Biochemist: The target is a cyclophilin-like domain-containing protein from Coriobacteriia.

Its sequence is: MTTIKLVFGNTEVFAQPNDSQTAKAFAEKLPVTIPVGGTGIDFCGRMPFALPYDEADVHSGWVNGDVNYNPHGGWFAVLYGDEEHSGRYGDQVVMGRIEGSELAKVQSLDGDFDLRIELA

The starting nanobody, numbered sequentially, is: QWQLVESGGGLVQAGGSLRLSCTASGFIFEDYVMGWYRQTAGNEREWVAFITLGGTTNYADSVKGRFTISRDNAKNTVYLQMNSLKPEDTAVYYCAASKSPFFRDPDTIAYWGQGTPVTVSS

Structural biologist: All the structures and outcomes we discuss are computed predictions, and none is an experimental measurement.

Biochemist: What happens if the binder takes Asn58 to His, Pro101 to Asp and Arg104 to Tyr?

Structural biologist: Asn58, in CDR2, hydrogen-bonds to the target's Gly38 backbone and touches Thr39. In CDR3, Pro101 rests against target Ile41, Asp42 and Tyr89, while Arg104 forms a salt bridge with target Asp112. The calculation strongly disfavors this variant. No reliable pose emerges, but removing a salt bridge and putting an acid beside target Asp42 could both hurt.

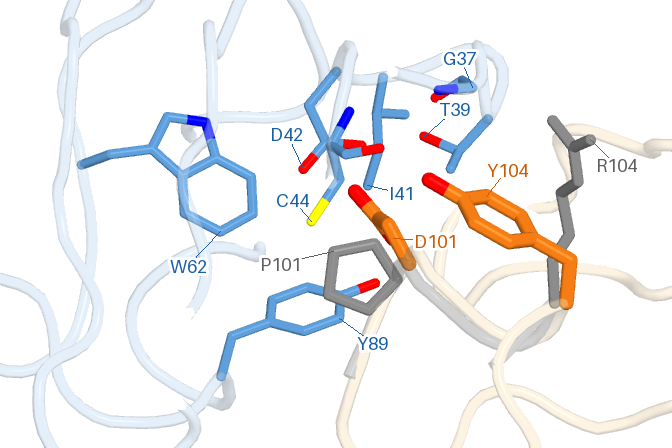
Pro101 to Asp and Arg104 to Tyr are overlaid on the earlier pose near target Ile41, Asp42 and Tyr89, with old side chains gray, new ones orange and target residues blue. Throughout, dashed lines are the polar contacts of just the one model drawn; the text goes by what most predictions agree on, which may be fewer bonds.

Biochemist: What about Val33 to Leu, Thr56 to Ile and Phe102 to Trp?

Structural biologist: Val33, in CDR1, contacts target Tyr89; Thr56 meets target Gly40 and Ile41; and Phe102 lies against target Cys44, Gly45 and Trp75. The combination is predicted to be harmful. Leu33 keeps its partner, Ile56 trades target Ile41 for Asp82, and Trp102 trades target Gly45 for Gly37 and Thr39. Binder Lys99 loses its hydrogen bond to the target's Arg88 backbone, so the added bulk may shift the loops.

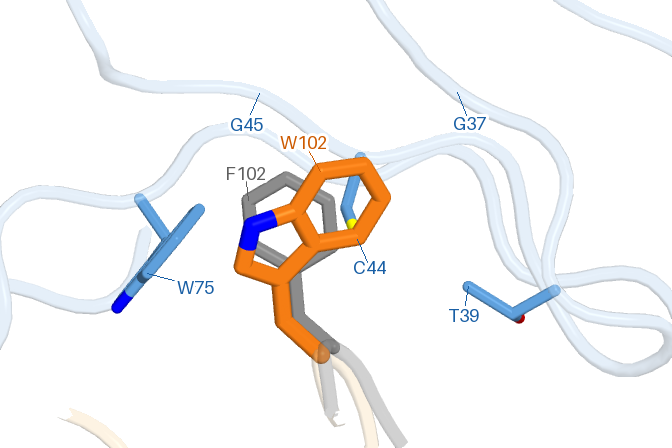
Phe102 to Trp is shown with target Gly37, Thr39, Cys44, Gly45 and Trp75.

Biochemist: And Gly54 to Lys alone?

Structural biologist: This CDR2 glycine only grazes target Asp82 and His85. The mutation is disfavored by the calculation. Lys54 leans on that aspartate without a salt bridge, and binder Lys99 gains a backbone hydrogen bond with target Gly90. These contacts don't explain the result; perhaps the loop needs glycine's flexibility.

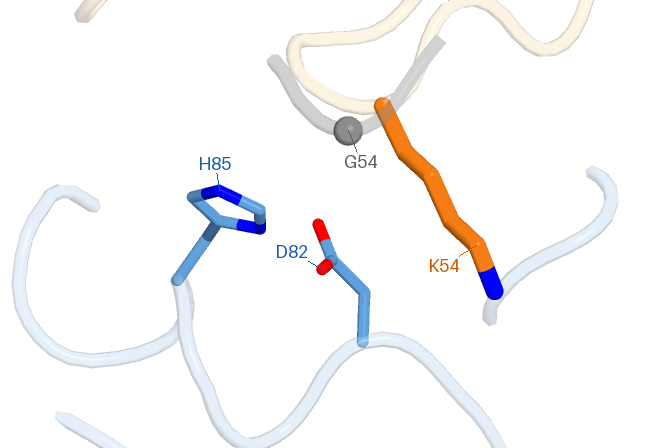
Gly54 to Lys is shown beside target Asp82 and His85.

Biochemist: How do Glu30 to Gln, Asn58 to Gln and Ser100 to Thr fare?

Structural biologist: Glu30 and Ser100 brush target Arg88 and Tyr89, respectively, and Asn58 bonds to the target's Gly38 backbone. The set is predicted to be harmless, with no gain, so the starting design remains the running best. Gln58 loses that bond but still touches target Thr39, as binder Pro101 now does, and the Gln30 backbone bonds to target Arg88. Gains and losses may cancel.

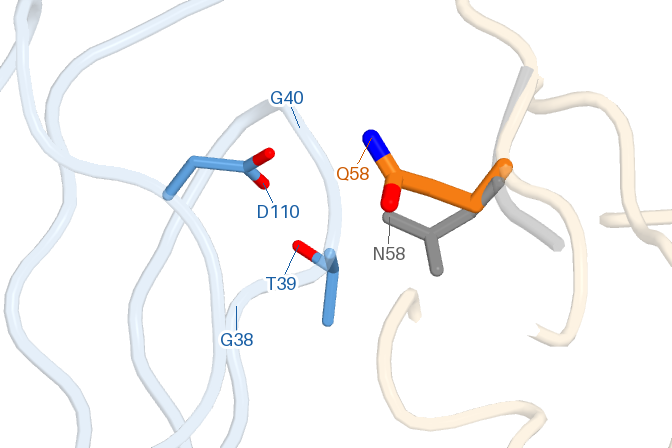
Asn58 to Gln appears with target Gly38, Thr39 and Gly40.

Biochemist: What of Thr52 to Leu, Leu53 to Asn and Phe102 to His?

Structural biologist: In CDR2, Thr52 hardly reaches target Ile41, Asp82 and Tyr89, while Leu53 contacts target His85, Arg88 and Tyr89. Phe102 covers target Cys44, Gly45 and Trp75. This variant is favored by the calculation and becomes the running best. Leu52 packs against target Ile41, Asn53 hydrogen-bonds to target Tyr89, and His102 to target Trp75. These gains may outweigh the lost contacts of binder Phe50, Lys99 and Pro101 with target Thr39, Arg88 and Ile41, respectively, though no single mutation can take the credit.

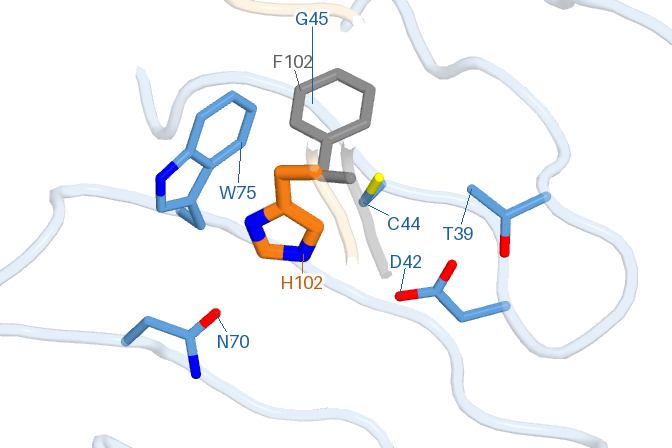
Phe102 to His is drawn among target Cys44, Gly45 and Trp75.

Biochemist: On that background, what do Gly54 to Arg, Pro101 to Ala and Arg104 to Lys do?

Structural biologist: Gly54 skims target Asp82 and His85, Pro101 sits on target Tyr89, and Arg104 pairs with target Asp112. Together the mutations are predicted to be very harmful. Arg54 bonds to both its target neighbors, and Lys104 keeps the salt bridge, but neither Ala101 nor binder Val33 packs against target Tyr89. New polar contacts may not repay looser packing around that ring.

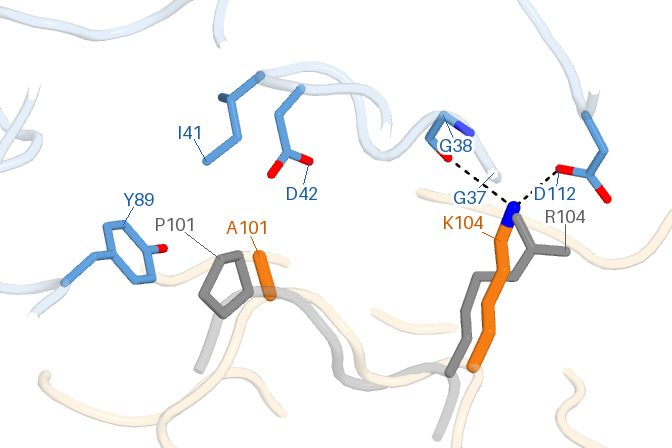
Arg104 to Lys and Pro101 to Ala appear with target Gly38, Ile41, Tyr89 and Asp112.

Biochemist: What about Asn53 to Ile?

Structural biologist: Asn53 touches target Arg88 and hydrogen-bonds to Tyr89. The mutation is predicted to be helpful and joins the running best. Ile53 packs against both residues and makes a backbone hydrogen bond to the tyrosine. Binder Lys99 regains its bond to target Arg88, although His102 loses its bond to target Trp75. A branched hydrocarbon probably suits the tyrosine ring and the arginine's nonpolar stem.

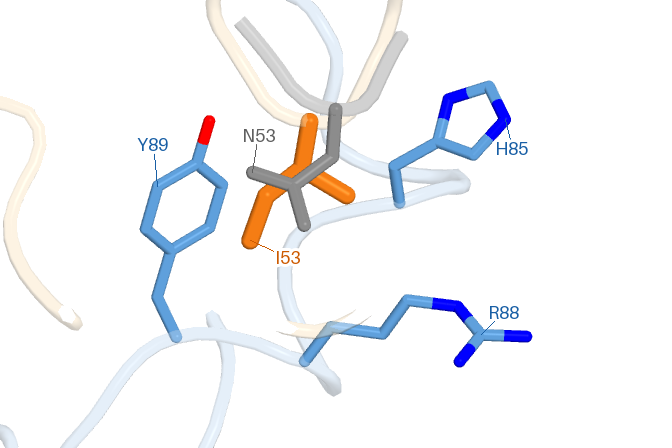
Asn53 to Ile is shown with target His85, Arg88 and Tyr89.

Biochemist: And Asp31 to Ile?

Structural biologist: Asp31, in CDR1, forms a salt bridge with target Arg88. The replacement is heavily disfavored by the calculation. Ile31 merely rests against the arginine, and binder Lys99 loses its bond to that residue's backbone. A bulky nonpolar group may fit poorly beside the charge.

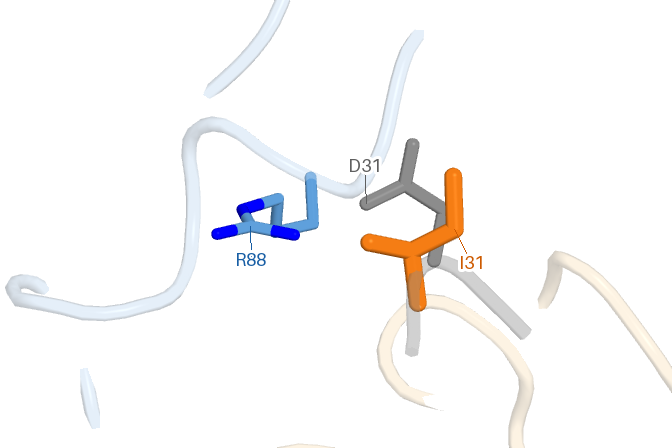
Asp31 to Ile is drawn beside target Arg88.

Biochemist: How does Lys99 to Arg compare?

Structural biologist: Lys99, in CDR3, hydrogen-bonds to the target's Arg88 backbone. The swap is predicted to be neutral and is not kept. Arg99 makes the same bond, suggesting that either long, positive donor serves.

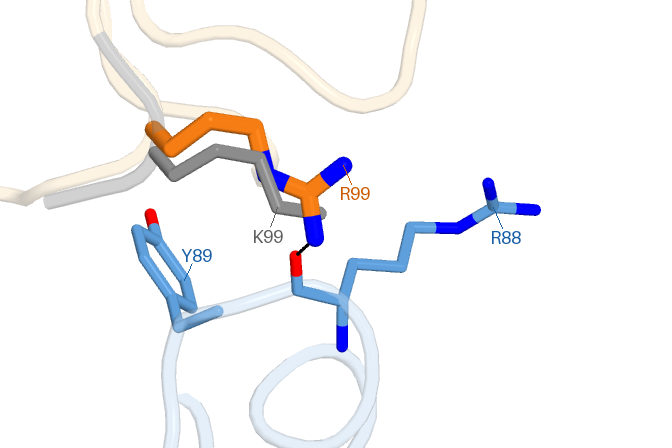
Lys99 to Arg appears with target Arg88 and Tyr89.

Biochemist: What does Val33 to Phe do?

Structural biologist: Val33 sits against target Tyr89. The calculation strongly disfavors this mutation. Phe33 also reaches target Ile41, and new contacts appear elsewhere, but binder Ile53, Asn58 and Lys99 lose their hydrogen bonds to target Tyr89, Thr39 and Arg88, respectively. The larger ring probably pushes the interface out of register.

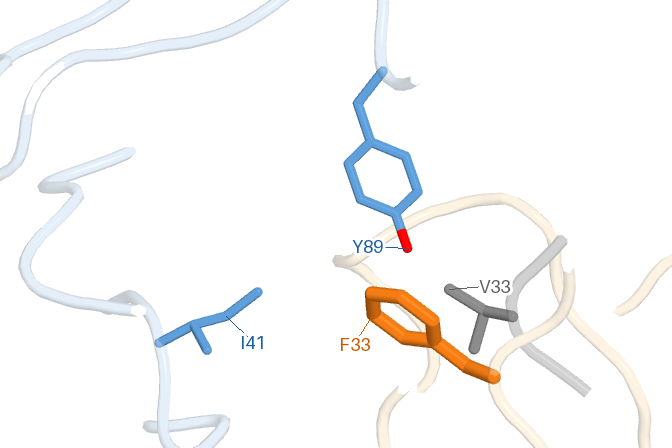
Val33 to Phe is shown with target Ile41 and Tyr89.

Biochemist: And Asp107 to Ser?

Structural biologist: Asp107, in CDR3, makes a salt bridge with target Arg46. The mutation is predicted to be harmless, though it isn't carried forward. Ser107 hydrogen-bonds to the same arginine, so a neutral polar partner seems sufficient, perhaps because binder Asp105 also offers it a negative charge.

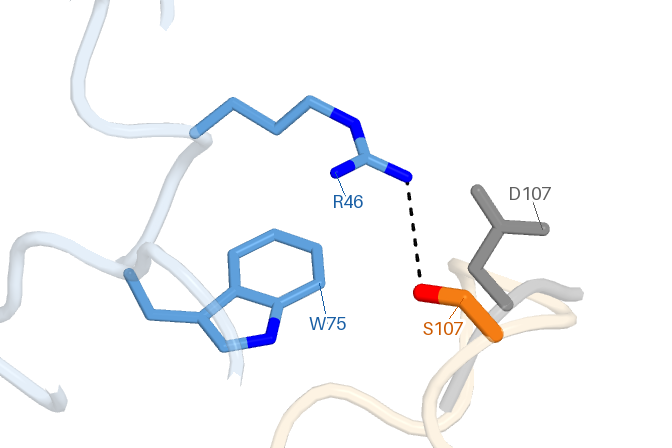
Asp107 to Ser is drawn near target Arg46 and Trp75.

Biochemist: What happens with Glu30 to Tyr, Val33 to Trp and Gly54 to Asp?

Structural biologist: Glu30 grazes target Arg88, Val33 contacts target Tyr89, and Gly54 skirts target Asp82, His85 and Tyr89. This variant is predicted to be very harmful. Trp33 meets target Ile41 and Arg88 instead, Tyr30 only brushes target His85, and Asp54 finds no lasting partner. Binder Ile53 loses its hold on target Tyr89. Crowding at position 33 would echo the phenylalanine result, though the other mutations may contribute.

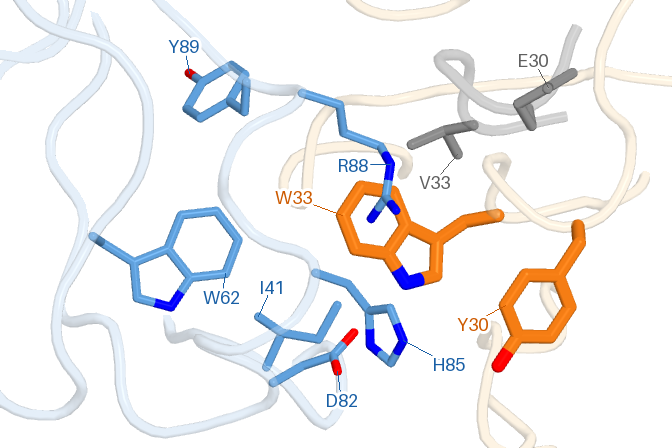
Val33 to Trp and Glu30 to Tyr appear with target Ile41, His85, Arg88 and Tyr89.

Biochemist: How about Leu52 to Ile, Gly54 to Ser and Asp107 to Gly?

Structural biologist: Leu52 spans target Thr39 and Ile41, Gly54 lightly touches target Asp82, His85 and Tyr89, and Asp107 pairs with target Arg46. The set is sharply disfavored by the calculation. Ile52 keeps only target Ile41, Ser54 remains marginal, and Gly107 has no stable contact. Binder Ile53 also loses its bond to target Tyr89. Altered CDR2 shape and the missing salt bridge could both matter.

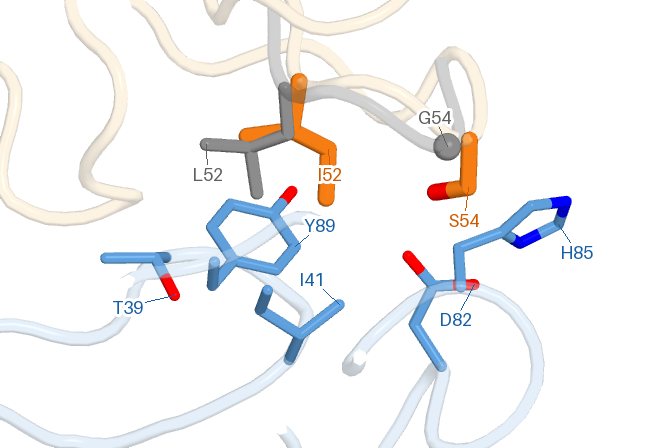
Leu52 to Ile and Gly54 to Ser are shown with target Thr39, Ile41, Asp82 and His85.

Biochemist: And Leu52 to Thr, Pro101 to Val and Thr108 to Val?

Structural biologist: Leu52 contacts target Thr39 and Ile41, Pro101 meets target Tyr89, and Thr108 rests on target Trp75. The combination is predicted to be harmful. Val101 adds contact with target Ile41, but Thr52 and Val108 scarcely reach the surface. Binder Ile53 and Lys99 lose hydrogen bonds and Asp107 its salt bridge, suggesting a generally looser fit.

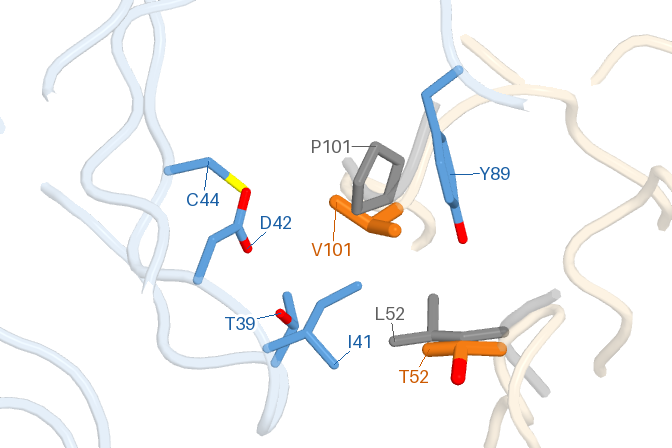
Pro101 to Val and Leu52 to Thr are drawn with target Thr39, Ile41 and Tyr89.

Biochemist: What about Val33 to Leu, Leu52 to Gln and Ser100 to Glu?

Structural biologist: Val33 touches target Tyr89, Leu52 covers target Thr39 and Ile41, and Ser100 skims target Trp75 and Tyr89. The calculation finds little difference, so the running best stands. Leu33 keeps its contact, Gln52 hydrogen-bonds to the target's Thr39 backbone and Tyr89 while still touching Ile41, and Glu100 bonds to target Asn70. Polar bonds may substitute for some of the Leu52 packing.

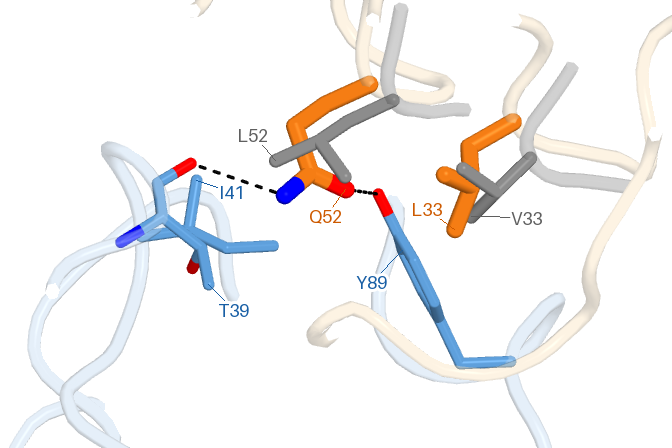
Leu52 to Gln and Val33 to Leu appear beside target Thr39, Ile41 and Tyr89.

Biochemist: How does Asp31 to Ser fare?

Structural biologist: Asp31 pairs with the charge of target Arg88. The mutation is predicted to be harmless but isn't adopted. Ser31 lies against the arginine, the binder's Glu30 backbone bonds to it, and Lys99 keeps its bond. The salt bridge therefore seems dispensable, and isoleucine's penalty more likely reflects its bulk or nonpolar character.

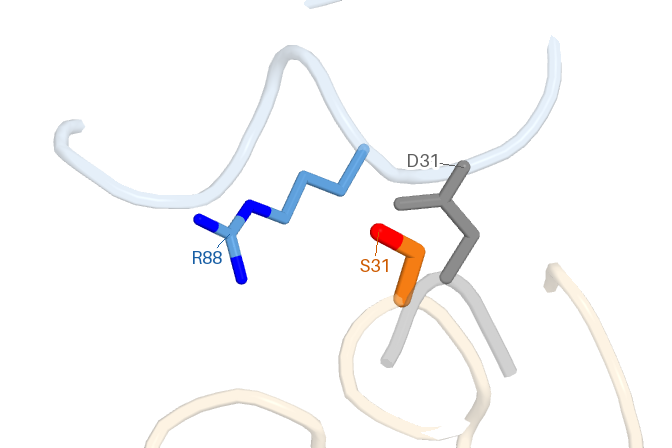
Asp31 to Ser is shown next to target Arg88.

Biochemist: Which design comes out best overall?

Structural biologist: It carries Thr52 to Leu, Leu53 to Ile (by way of Asn) and Phe102 to His. The calculation favors it over the start and predicts its interface with confidence.

Its sequence is: QWQLVESGGGLVQAGGSLRLSCTASGFIFEDYVMGWYRQTAGNEREWVAFILIGGTTNYADSVKGRFTISRDNAKNTVYLQMNSLKPEDTAVYYCAASKSPHFRDPDTIAYWGQGTPVTVSS

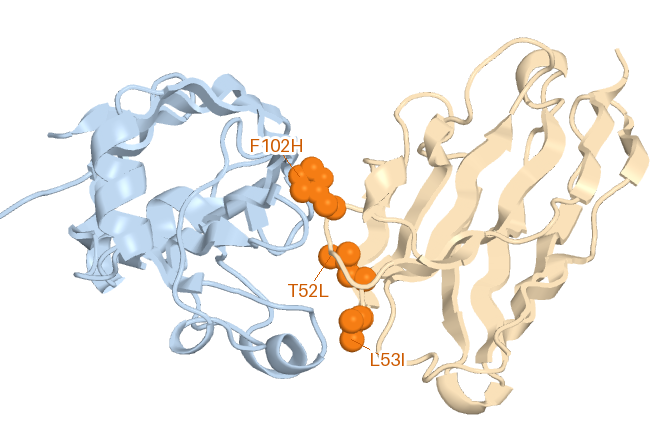
The whole complex shows the target in pale blue and the binder in pale orange, with the mutated Leu52, Ile53 and His102 side chains as orange spheres.

Biochemist: So what does this target want from a binder?

Structural biologist: The predictions favor a close fit around target Arg88 and Tyr89. On the binder, that means isoleucine at 53, a modest aliphatic residue at 33, Asp or Ser at 31, Lys or Arg at 99, and probably proline at 101. Binder position 52 seems to need enough reach for target Thr39 and Ile41, which Leu or Gln provides.

In the favored model, binder His102 and Thr108 cover target Trp75, Arg104 pairs with target Asp112, and binder Asp105 and Asp107 engage target Arg46, with serine tolerated at 107.

The predictions argue against large aromatics at binder position 33, isoleucine at 31 and lysine at 54. Every variant replacing binder Gly54 or Pro101 is disfavored, although most carry other mutations too. Extra contacts alone are a poor guide, since several disfavored variants gain them while disturbing the fit around target Arg88 and Tyr89.